# Nanobody designs against a Marivirga rhodanese-like domain-containing protein

Target, a rhodanese-like domain-containing protein from Marivirga: MPNYKNLTIQEFDQGIKENPEAIILDVRTPSEFASGHLEHAVNAPNISEAISSLDPEKEYFVHCRVGGRSAVTAQYLSMKGFKNINNLNDSIDNTSLKLHKSSVKVA

Starting nanobody (VHH): QVQLQESGGGLVQPGGSLRLSCAASGRTSGSYAMGWFRQAPGKGREFVASIDGIFGTTDYTDSVKGRFTISRDNAKNTMYLQMNNLKPEDTATYYCARSKGYGYSSDESDYDHWGQGTQVTVSS

The predicted pose of the binder on its target:
Amino acid sequence: MPNYKNLTIQEFDQGIKENPEAIILDVRTPSEFASGHLEHAVNAPNISEAISSLDPEKEYFVHCRVGGRSAVTAQYLSMKGFKNINNLNDSIDNTSLKLHKSSVKVA
Amino acid sequence: QVQLQESGGGLVQPGGSLRLSCAASGRTSGSYAMGWFRQAPGKGREFVASIDGIFGTTDYTDSVKGRFTISRDNAKNTMYLQMNNLKPEDTATYYCARSKGYGYSSDESDYDHWGQGTQVTVSS
């Protein structure tokens, strides 16, 4: 049984504001991340390689471009015993939060 | 309280190398992202490099790619900037900084703790 929440963009943005210690996982490609990402987000395009570095006790906000890749990631984390996972079931383009660009140009 | 202290600056000839260190003390728990910025005389402070707090993933400004390497040693609460093949345009005061969050960032507004700076001068 998956144990993650699907959030609207309003719930997602509000949840991030309420918990500055939460980890924001951006599971898009590095190129997508570099072109614009949420403040403080961590790029995790391959969750199976990243999971050993993640604290299962933290609150997570997971997103991709439109919700598909992030739902797969959220389910994977839930199956690995992570208990506080929030998936964005919406386009990140609808966020009211500020986006930052990386200085790295990905070819 | 988190306090950051840079060291390792100095005078070096073009083509030379320096390693900067940024020692963190005080409340250092958590895996926050960290970065290096620099400011040349008469210019604004500009991004050099950043390392995320979770995966150690790095971001660099284009002019230093292939020459500078950011790294961290979490056991020592110390971040490093290895600077190779230094050029006169690298002359600046270098600042280390700690982010409010975990992901790397080139935006100085994402950083809430700053060191006092260390001078790097590249001159023949």

The site consisted mostly of target loops. The binder's CDR3 lay along target E39 and H40, reaching target E21 on one side and target H100 on the other. In CDR2, I54 and F55 covered a largely nonpolar patch formed by target I23, V42, A44, A50, S53 and L54. Binder F47, D59 and Y60 met the target's C-terminal tail around S103.

All structures and effects described here were computed, and none was measured by experiment. Residues are numbered sequentially along each chain, without an antibody numbering scheme. Target residues are marked as such, and all others belong to the binder.

## CDR3 and the target's E39–H40 loop

There was reason to expect that D110->E would make binding weaker than in the starting design. D110 had rested against target E39 and H40 and formed a hydrogen bond with target H100. Glutamate keeps the negative charge, already close to that of target E39, and adds a carbon of reach. The variant could not be placed reliably on the target, so no new contacts were available to explain the loss. The starting design was kept.

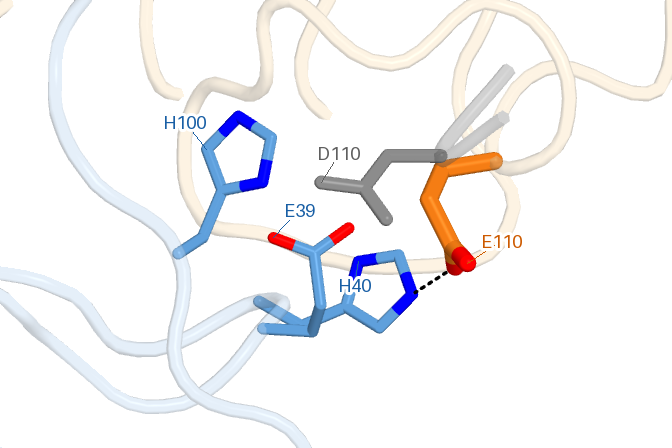
D110->E beside target E39, H40 and H100, with the old side chain in gray, the new one in orange and target residues in blue. Here and below, any dashes link polar atoms that lie close in one sampled model; the text counts only contacts that most of the models share.

Computationally, the binder carrying K100->H/G101->P/S106->Y bound far less favorably than the starting design. K100 had leaned on target H40, the backbone of G101 had hydrogen-bonded to the same residue, and S106 had bonded to the backbone of target K101. No dependable binding arrangement emerged after the edits. Proline removes a backbone NH and restricts the loop, while tyrosine needs much more room than serine. Either could have done harm, but this design did not separate the edits, and all were dropped.

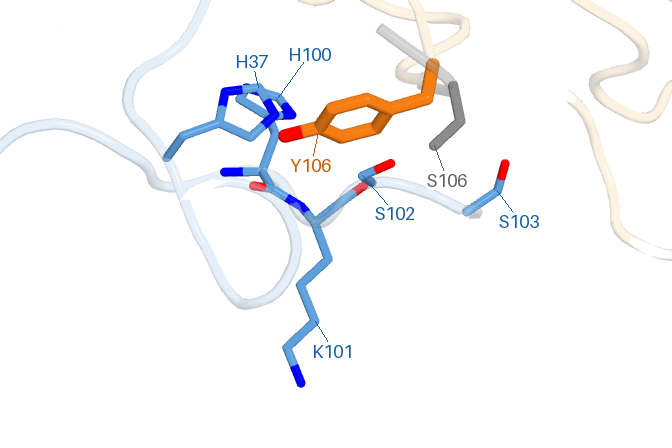
S106->Y, overlaid on the earlier design's pose, with target H37, H100, K101, S102 and S103.

For Y102->H/S105->T/D110->E, the predicted verdict was stabilizing for binding. Y102 had hydrogen-bonded to target E21 and K58, whereas the smaller H102 bonded to the backbone of target E21 and still lay against target I23. S105 had lacked a steady partner, and T105 gained a hydrogen bond to target E39. E110 bonded to target H40 in place of target H100 and formed a salt bridge with target K98, which plausibly offset the repulsion from target E39.

Elsewhere, Y32 settled against target E21, while D107 lost its bond to target H100 and came near the like charge of target E39. Contacts from I54 to target S53 and from D59 to the backbone of target S103 also went. No single edit could be credited, especially as D110->E had fared worse alone. All three were carried forward in the best design so far.

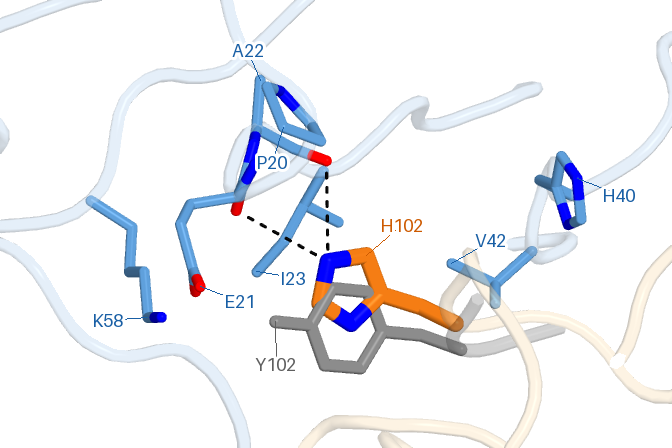
Y102->H among target P20, E21, A22, I23, H40, V42 and K58.

## CDR2 and the middle of CDR3

I54->L/F55->S/D107->N was expected to make binding much weaker than in the best design so far. I54 had sat on target I23 and V42, and F55 had spread over target V42, N43, A44, A50, S53 and L54. D107, although near target E39, had formed a salt bridge with target K98. The variant's position on the target was uncertain. Serine cannot cover a nonpolar surface as a phenyl ring does, and asparagine cannot form a salt bridge, so both were plausible causes. None of the edits was kept.

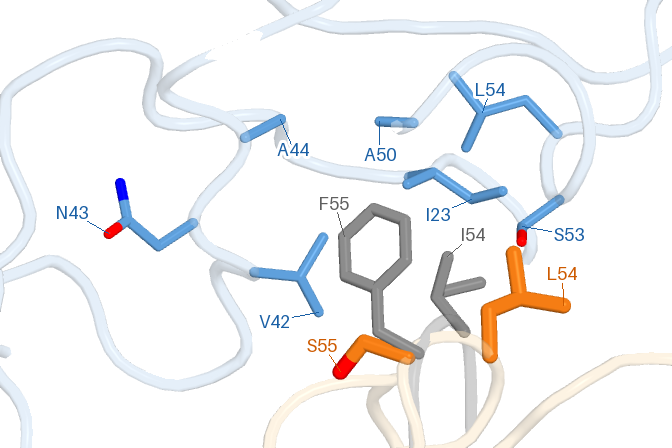
I54->L/F55->S, overlaid on the earlier design's pose, with target I23, V42, N43, A44, A50, S53 and L54.

In the computed comparison, the binder carrying S106->A bound less favorably than the best design so far. S106 had only grazed target K101, and A106 only grazed target S103. The larger changes lay elsewhere: F47 gained contact with target S103, but I54 left target I23, T105 lost its bond to target E39, and E110 lost its salt bridge with target K98. The serine hydroxyl may have helped to position the loop despite making little direct contact. Serine was retained.

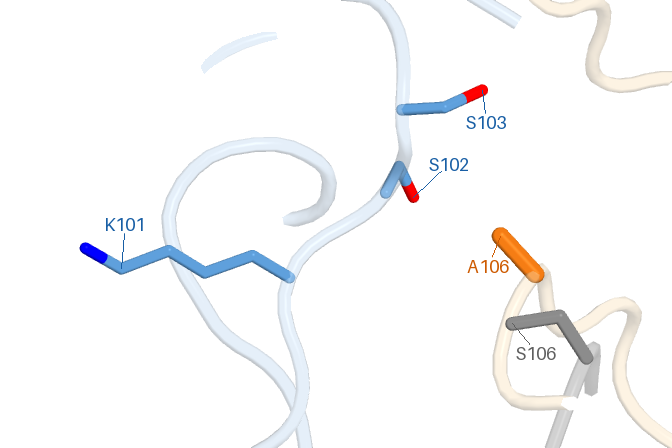
S106->A next to target K101, S102 and S103.

The change G101->N/G103->I/E110->H was predicted to be strongly destabilizing for binding. G101 had been in slight contact with target H40, and G103 had shared a backbone-to-backbone hydrogen bond with it. E110 had bonded to target H40 and paired with target K98. There was no trustworthy model of the new contacts. Glycine allows a close approach and backbone angles that branched isoleucine resists, and histidine lacks the negative charge that suits a lysine. These remained possible explanations, and the design was set aside.

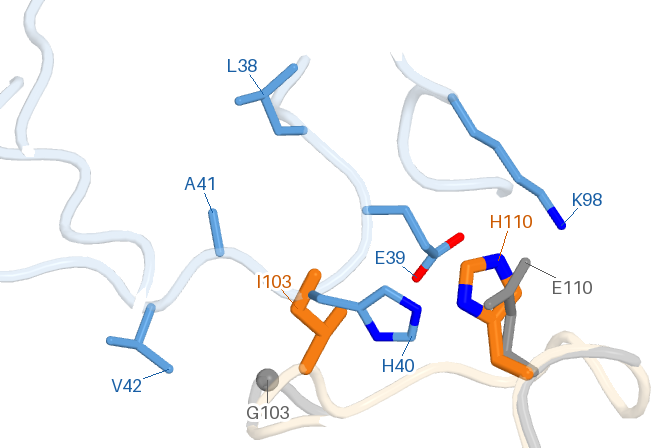
G103->I/E110->H, overlaid on the earlier design's pose, with target L38, E39, H40, A41, V42 and K98.

There were grounds to expect that T57->D would make binding stronger. T57 had made no consistent contact, and D57 merely brushed target N43. A carboxylate can interact favorably with an asparagine amide, but so slight a contact did not explain the gain. D57 joined H102, T105 and E110 in the best design so far.

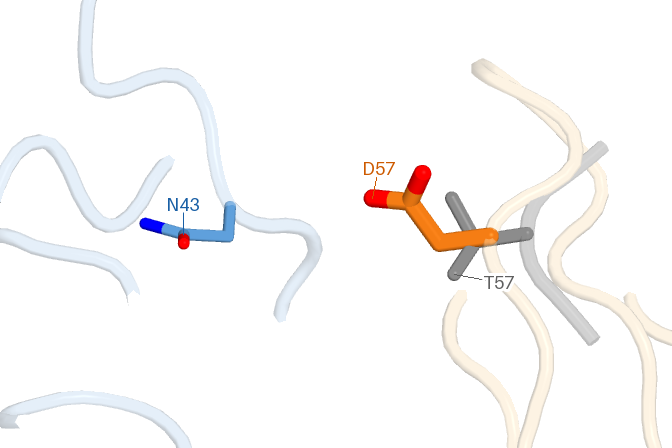
T57->D beside target N43.

As modelled, the binder carrying I54->T/G103->L bound much less favorably than the best design so far. I54 had supplied nonpolar contact with target I23 and V42, and G103 had held the backbone of target H40. The variant found no well-defined position. Threonine offers less nonpolar surface than isoleucine, and leucine adds bulk where the two backbones had met. Either edit might have been responsible, and neither was kept.

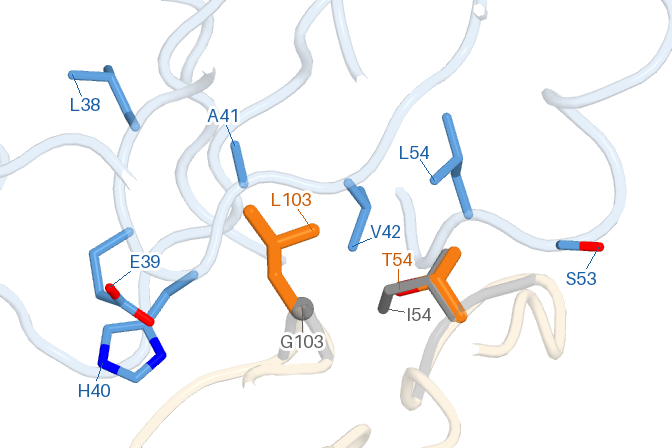
I54->T/G103->L, overlaid on the earlier design's pose, with target L38 through V42, S53 and L54.

## Around target E21 and H100

For Y32->L/H102->Y/S106->D, the computed verdict was destabilizing for binding. Y32 had both hydrogen-bonded to target E21 and rested against it, whereas L32 made no lasting contact. Y102 preserved the histidine's contacts, added packing against target E21 and bonded to target K58. D106 lay more firmly against target H100 than serine had, and Y104 reached target F33. The loss at position 32 or the added charge at 106 may have outweighed these gains. The best design so far stayed unchanged.

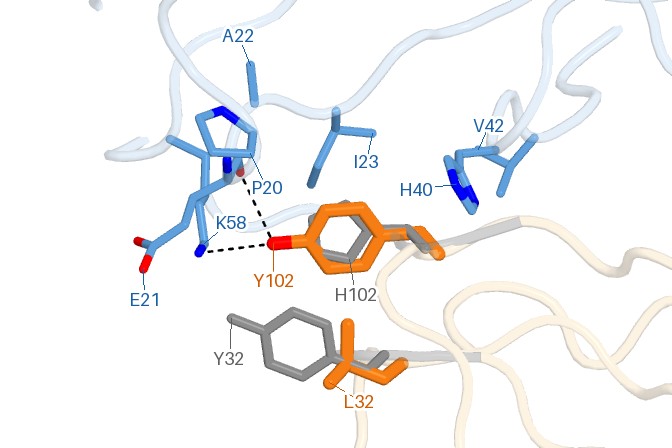
Y32->L/H102->Y with target P20, E21, A22, I23, H40, V42 and K58.

There was reason to expect that S106->L would weaken binding. Serine had lightly touched target H100, and leucine made only glancing contact with target K101 and S103, while I54 again lost target I23. With both alanine and leucine faring worse, a useful role for the hydroxyl seemed a better explanation than size alone. S106 stayed.

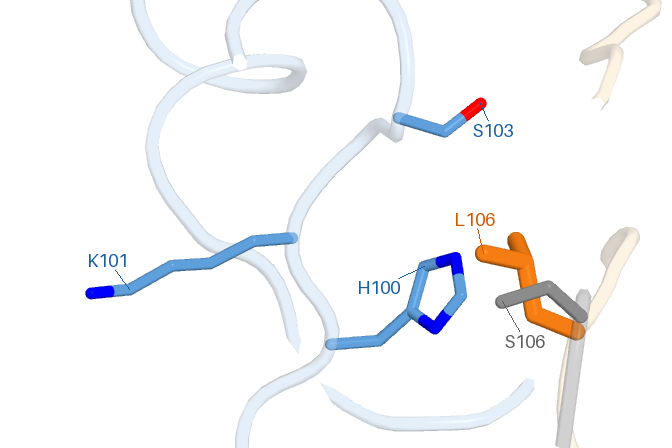
S106->L near target H100, K101 and S103.

Computationally, the binder carrying H102->R compared unfavorably with the best design so far. Arginine kept the bond to the backbone of target E21 and added a salt bridge to that residue. However, it gave up the histidine's packing on target I23 and put a positive charge near target K58. Y32 also lost its packing on target E21, I54 left target I23, and T105 no longer bonded to target E39. The salt bridge apparently did not repay these costs, and H102 was retained.

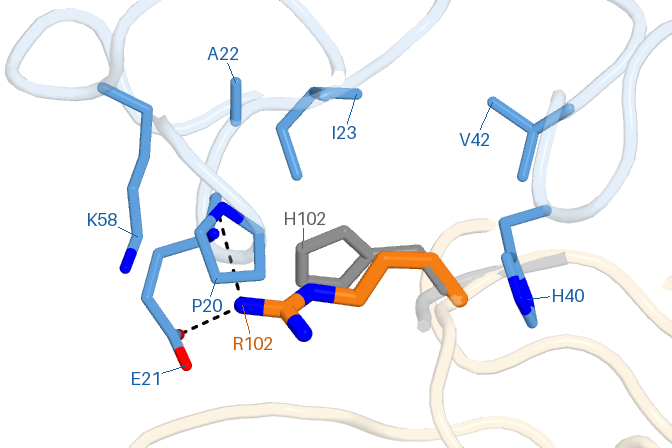
H102->R among target P20, E21, A22, I23, H40, V42 and K58.

## The target's tail and the binder's CDR1

The change T58->A/D59->E was predicted to be strongly stabilizing for binding. Position 58 had no steady contact before or after. D59 had by this stage only skimmed target H100, but E59 hydrogen-bonded to target H100 and S103, bonded to the backbone of target S103 and lay against that serine. F47 also closed onto target S103, S106 regained its bond to the backbone of target K101, and E110 packed against target K98.

Glutamate's extra reach probably let the carboxylate engage the tail's hydrogen-bond donors, although an indirect contribution from A58 could not be excluded. Both edits were carried forward in the best design so far.

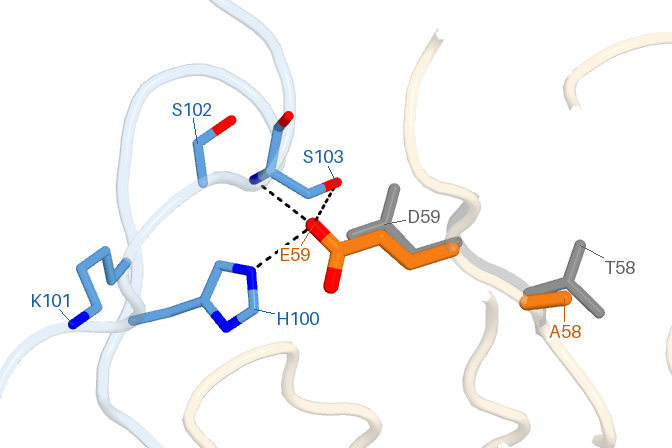
T58->A/D59->E with target H100, K101, S102 and S103.

S31->N was expected to make binding neither stronger nor weaker. Neither serine nor asparagine at this CDR1 position had a regular partner on the target, which fitted the lack of a clear effect from exchanging one small polar residue for another. The edit was not adopted.

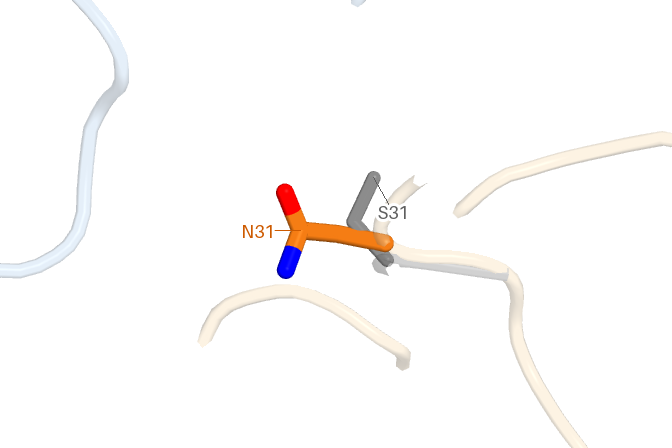
S31->N, with no target residue near enough to be drawn.

## CDR3 and the patch beneath F55

By computation, the binder carrying G103->D/Y104->N/S106->W bound far less favorably than the best design so far. G103 had bonded to the backbone of target H40, Y104 had rested on target H100, and S106 had bonded to the backbone of target K101. The edited binder could not be positioned with confidence. Aspartate would bring bulk and charge near acidic target E39, asparagine would remove an aromatic surface, and tryptophan might crowd the tail. Their separate effects were unknown, and all three were dropped.

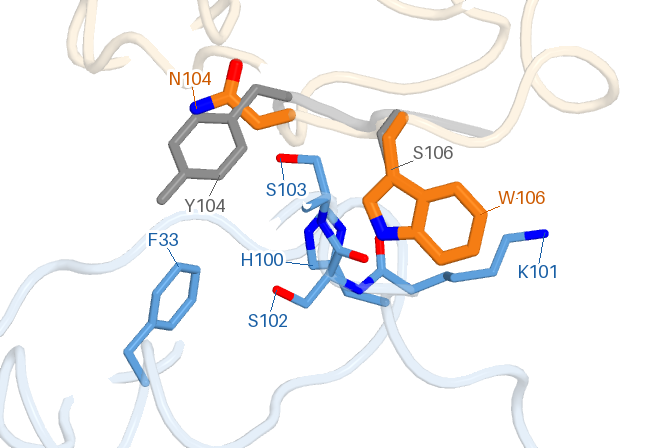
Y104->N/S106->W, overlaid on the earlier design's pose, with target F33, H100, K101, S102 and S103.

For G101->P alone, the predicted verdict was strongly destabilizing for binding. G101 had made only marginal contact with target H40, yet replacing it left no reliable complex. The likely reason was loop shape, since proline is the most constrained residue and glycine the least. This edit might also have been enough to account for the earlier K100->H/G101->P/S106->Y result. Glycine was kept.

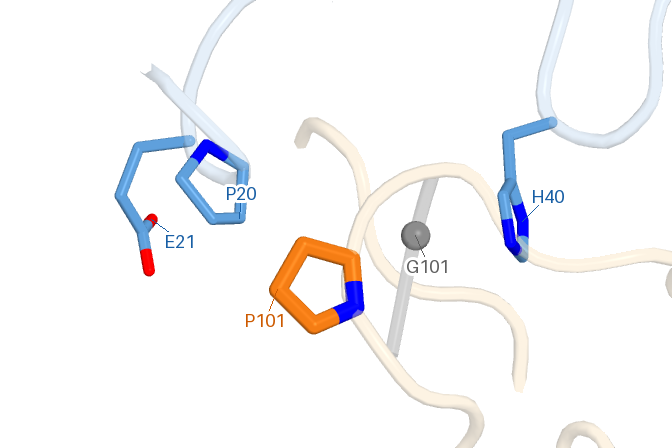
G101->P, overlaid on the earlier design's pose, with target P20, E21 and H40.

There was reason to expect that F55->Y/G103->W would make binding much weaker. F55 had covered target V42, A44, A50, S53 and L54, while G103 had paired with the backbone of target H40. The new contacts could not be established. Tyrosine might have pushed a hydroxyl into the nonpolar patch, and tryptophan might have forced the backbones apart. Because every other design that replaced G103 had also fared badly, this one said little about Y55 itself. Neither edit was adopted.

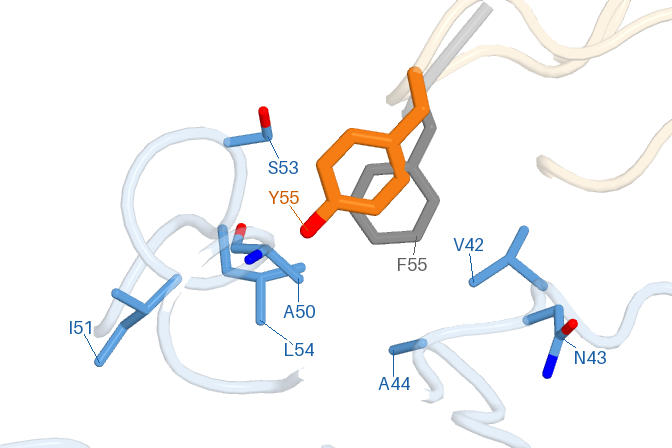
F55->Y, overlaid on the earlier design's pose, with target V42, N43, A44, A50, I51, S53 and L54.

In the prediction, the binder carrying H102->I bound much less favorably than the best design so far. Histidine had combined a hydrogen bond to the backbone of target E21 with packing on target I23, and the isoleucine variant gave no convincing arrangement. Histidine, tyrosine and arginine can all donate side-chain hydrogen bonds, and all had bonded to target E21. Isoleucine's lack of a donor, or its branching close to the backbone, may explain why it fared worse than arginine. H102 remained.

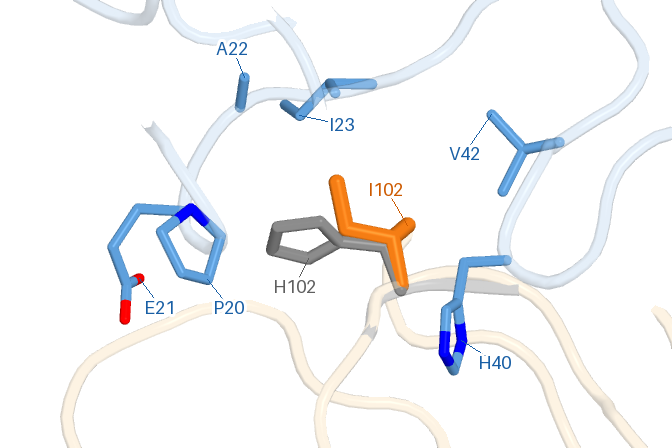
H102->I, overlaid on the earlier design's pose, with target P20, E21, A22, I23, H40 and V42.

The change F55->S/S106->R was computed to be strongly destabilizing for binding. It removed the ring that had covered the nonpolar patch and replaced the serine that had bonded to the backbone of target K101. Where this variant would sit was unclear. Both designs containing F55->S fared very poorly, consistent with a need for the ring, but a long, positive arginine near target K101 could also have hurt. The design was set aside.

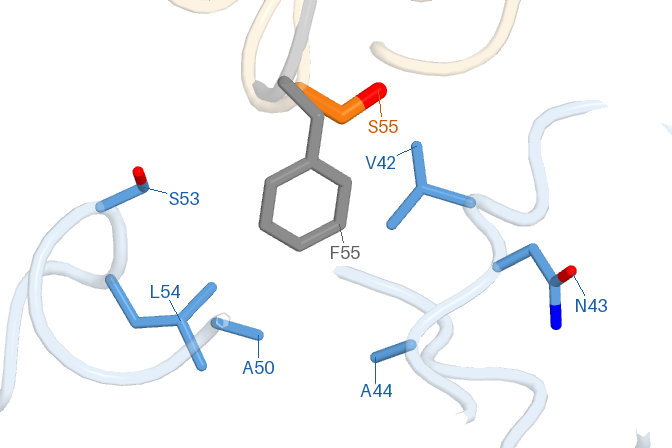
F55->S, overlaid on the earlier design's pose, with target V42, N43, A44, A50, S53 and L54.

There were grounds to expect that E110->D, a return to the starting residue, would make binding much weaker. Aspartate still lay against target E39 and H40, with the same like-charge pairing, but lost the hydrogen bond to target H40 and both the packing and the salt bridge with target K98. At the tail, F47 left target S103, E59 lost a hydrogen bond to that residue, and D62 left target V104. New contacts from E59 to target S102 and from Y104 to target F33 did not compensate, and E110 was kept.

The shorter side chain apparently bore the repulsion without reaching the lysine. Glutamate alone had been unfavorable in the starting design, so its benefit seemed to depend on the other edits adopted.

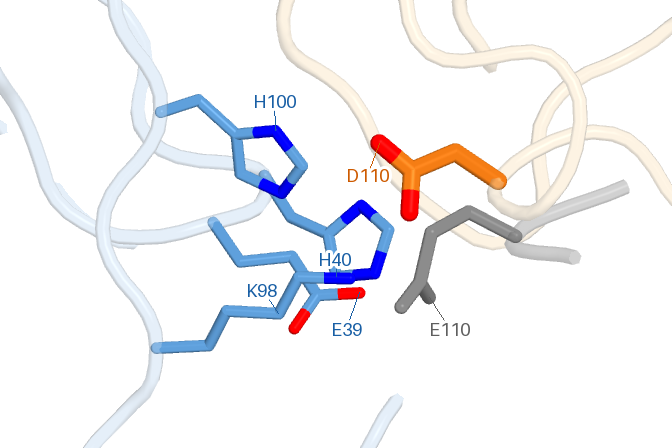
E110->D beside target E39, H40, K98 and H100.

## The whole interface

The best design overall carried T57->D/T58->A/D59->E/Y102->H/S105->T/D110->E. It was predicted to bind far better than the starting nanobody, and its interface was modelled with confidence.

Final sequence: QVQLQESGGGLVQPGGSLRLSCAASGRTSGSYAMGWFRQAPGKGREFVASIDGIFGDAEYTDSVKGRFTISRDNAKNTMYLQMNNLKPEDTATYYCARSKGHGYTSDESEYDHWGQGTQVTVSS

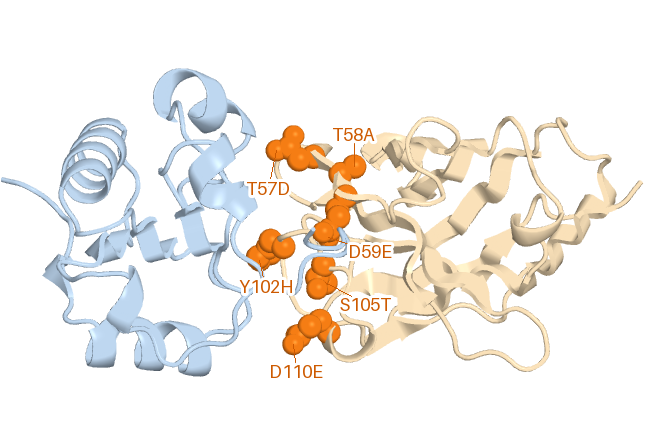
The whole final complex, with the target in pale blue, the binder in pale orange and the side chains that differ from the start as orange spheres.

The predictions favored a CDR3 that ran close along target E39 and H40, with glycine at 101 and 103. Proline at 101 was very costly on its own, and every replacement of G103 fared badly, though always alongside other edits. Position 102 was best served by a ring able to donate a hydrogen bond, with histidine meeting both the backbone of target E21 and the side chain of target I23. Y32 supported the same corner. Small hydroxyl residues suited positions 105 and 106, facing target E39 and the backbone of target K101.

The favored design used glutamate at 59 to reach target H100 and S103, and at 110 to reach target H40 and K98, the latter paying off only in combination with other edits. D107 also paired with target K98, and aspartate at 57 helped for reasons the contacts left unclear. Nonpolar I54 and aromatic F55 covered the patch around target V42, although neither was edited in isolation.

The predictions argued against small polar residues over that patch, bulk or rigidity at the CDR3 glycines, replacing S106, arginine or isoleucine at 102, and shortening E110 once it had engaged target K98.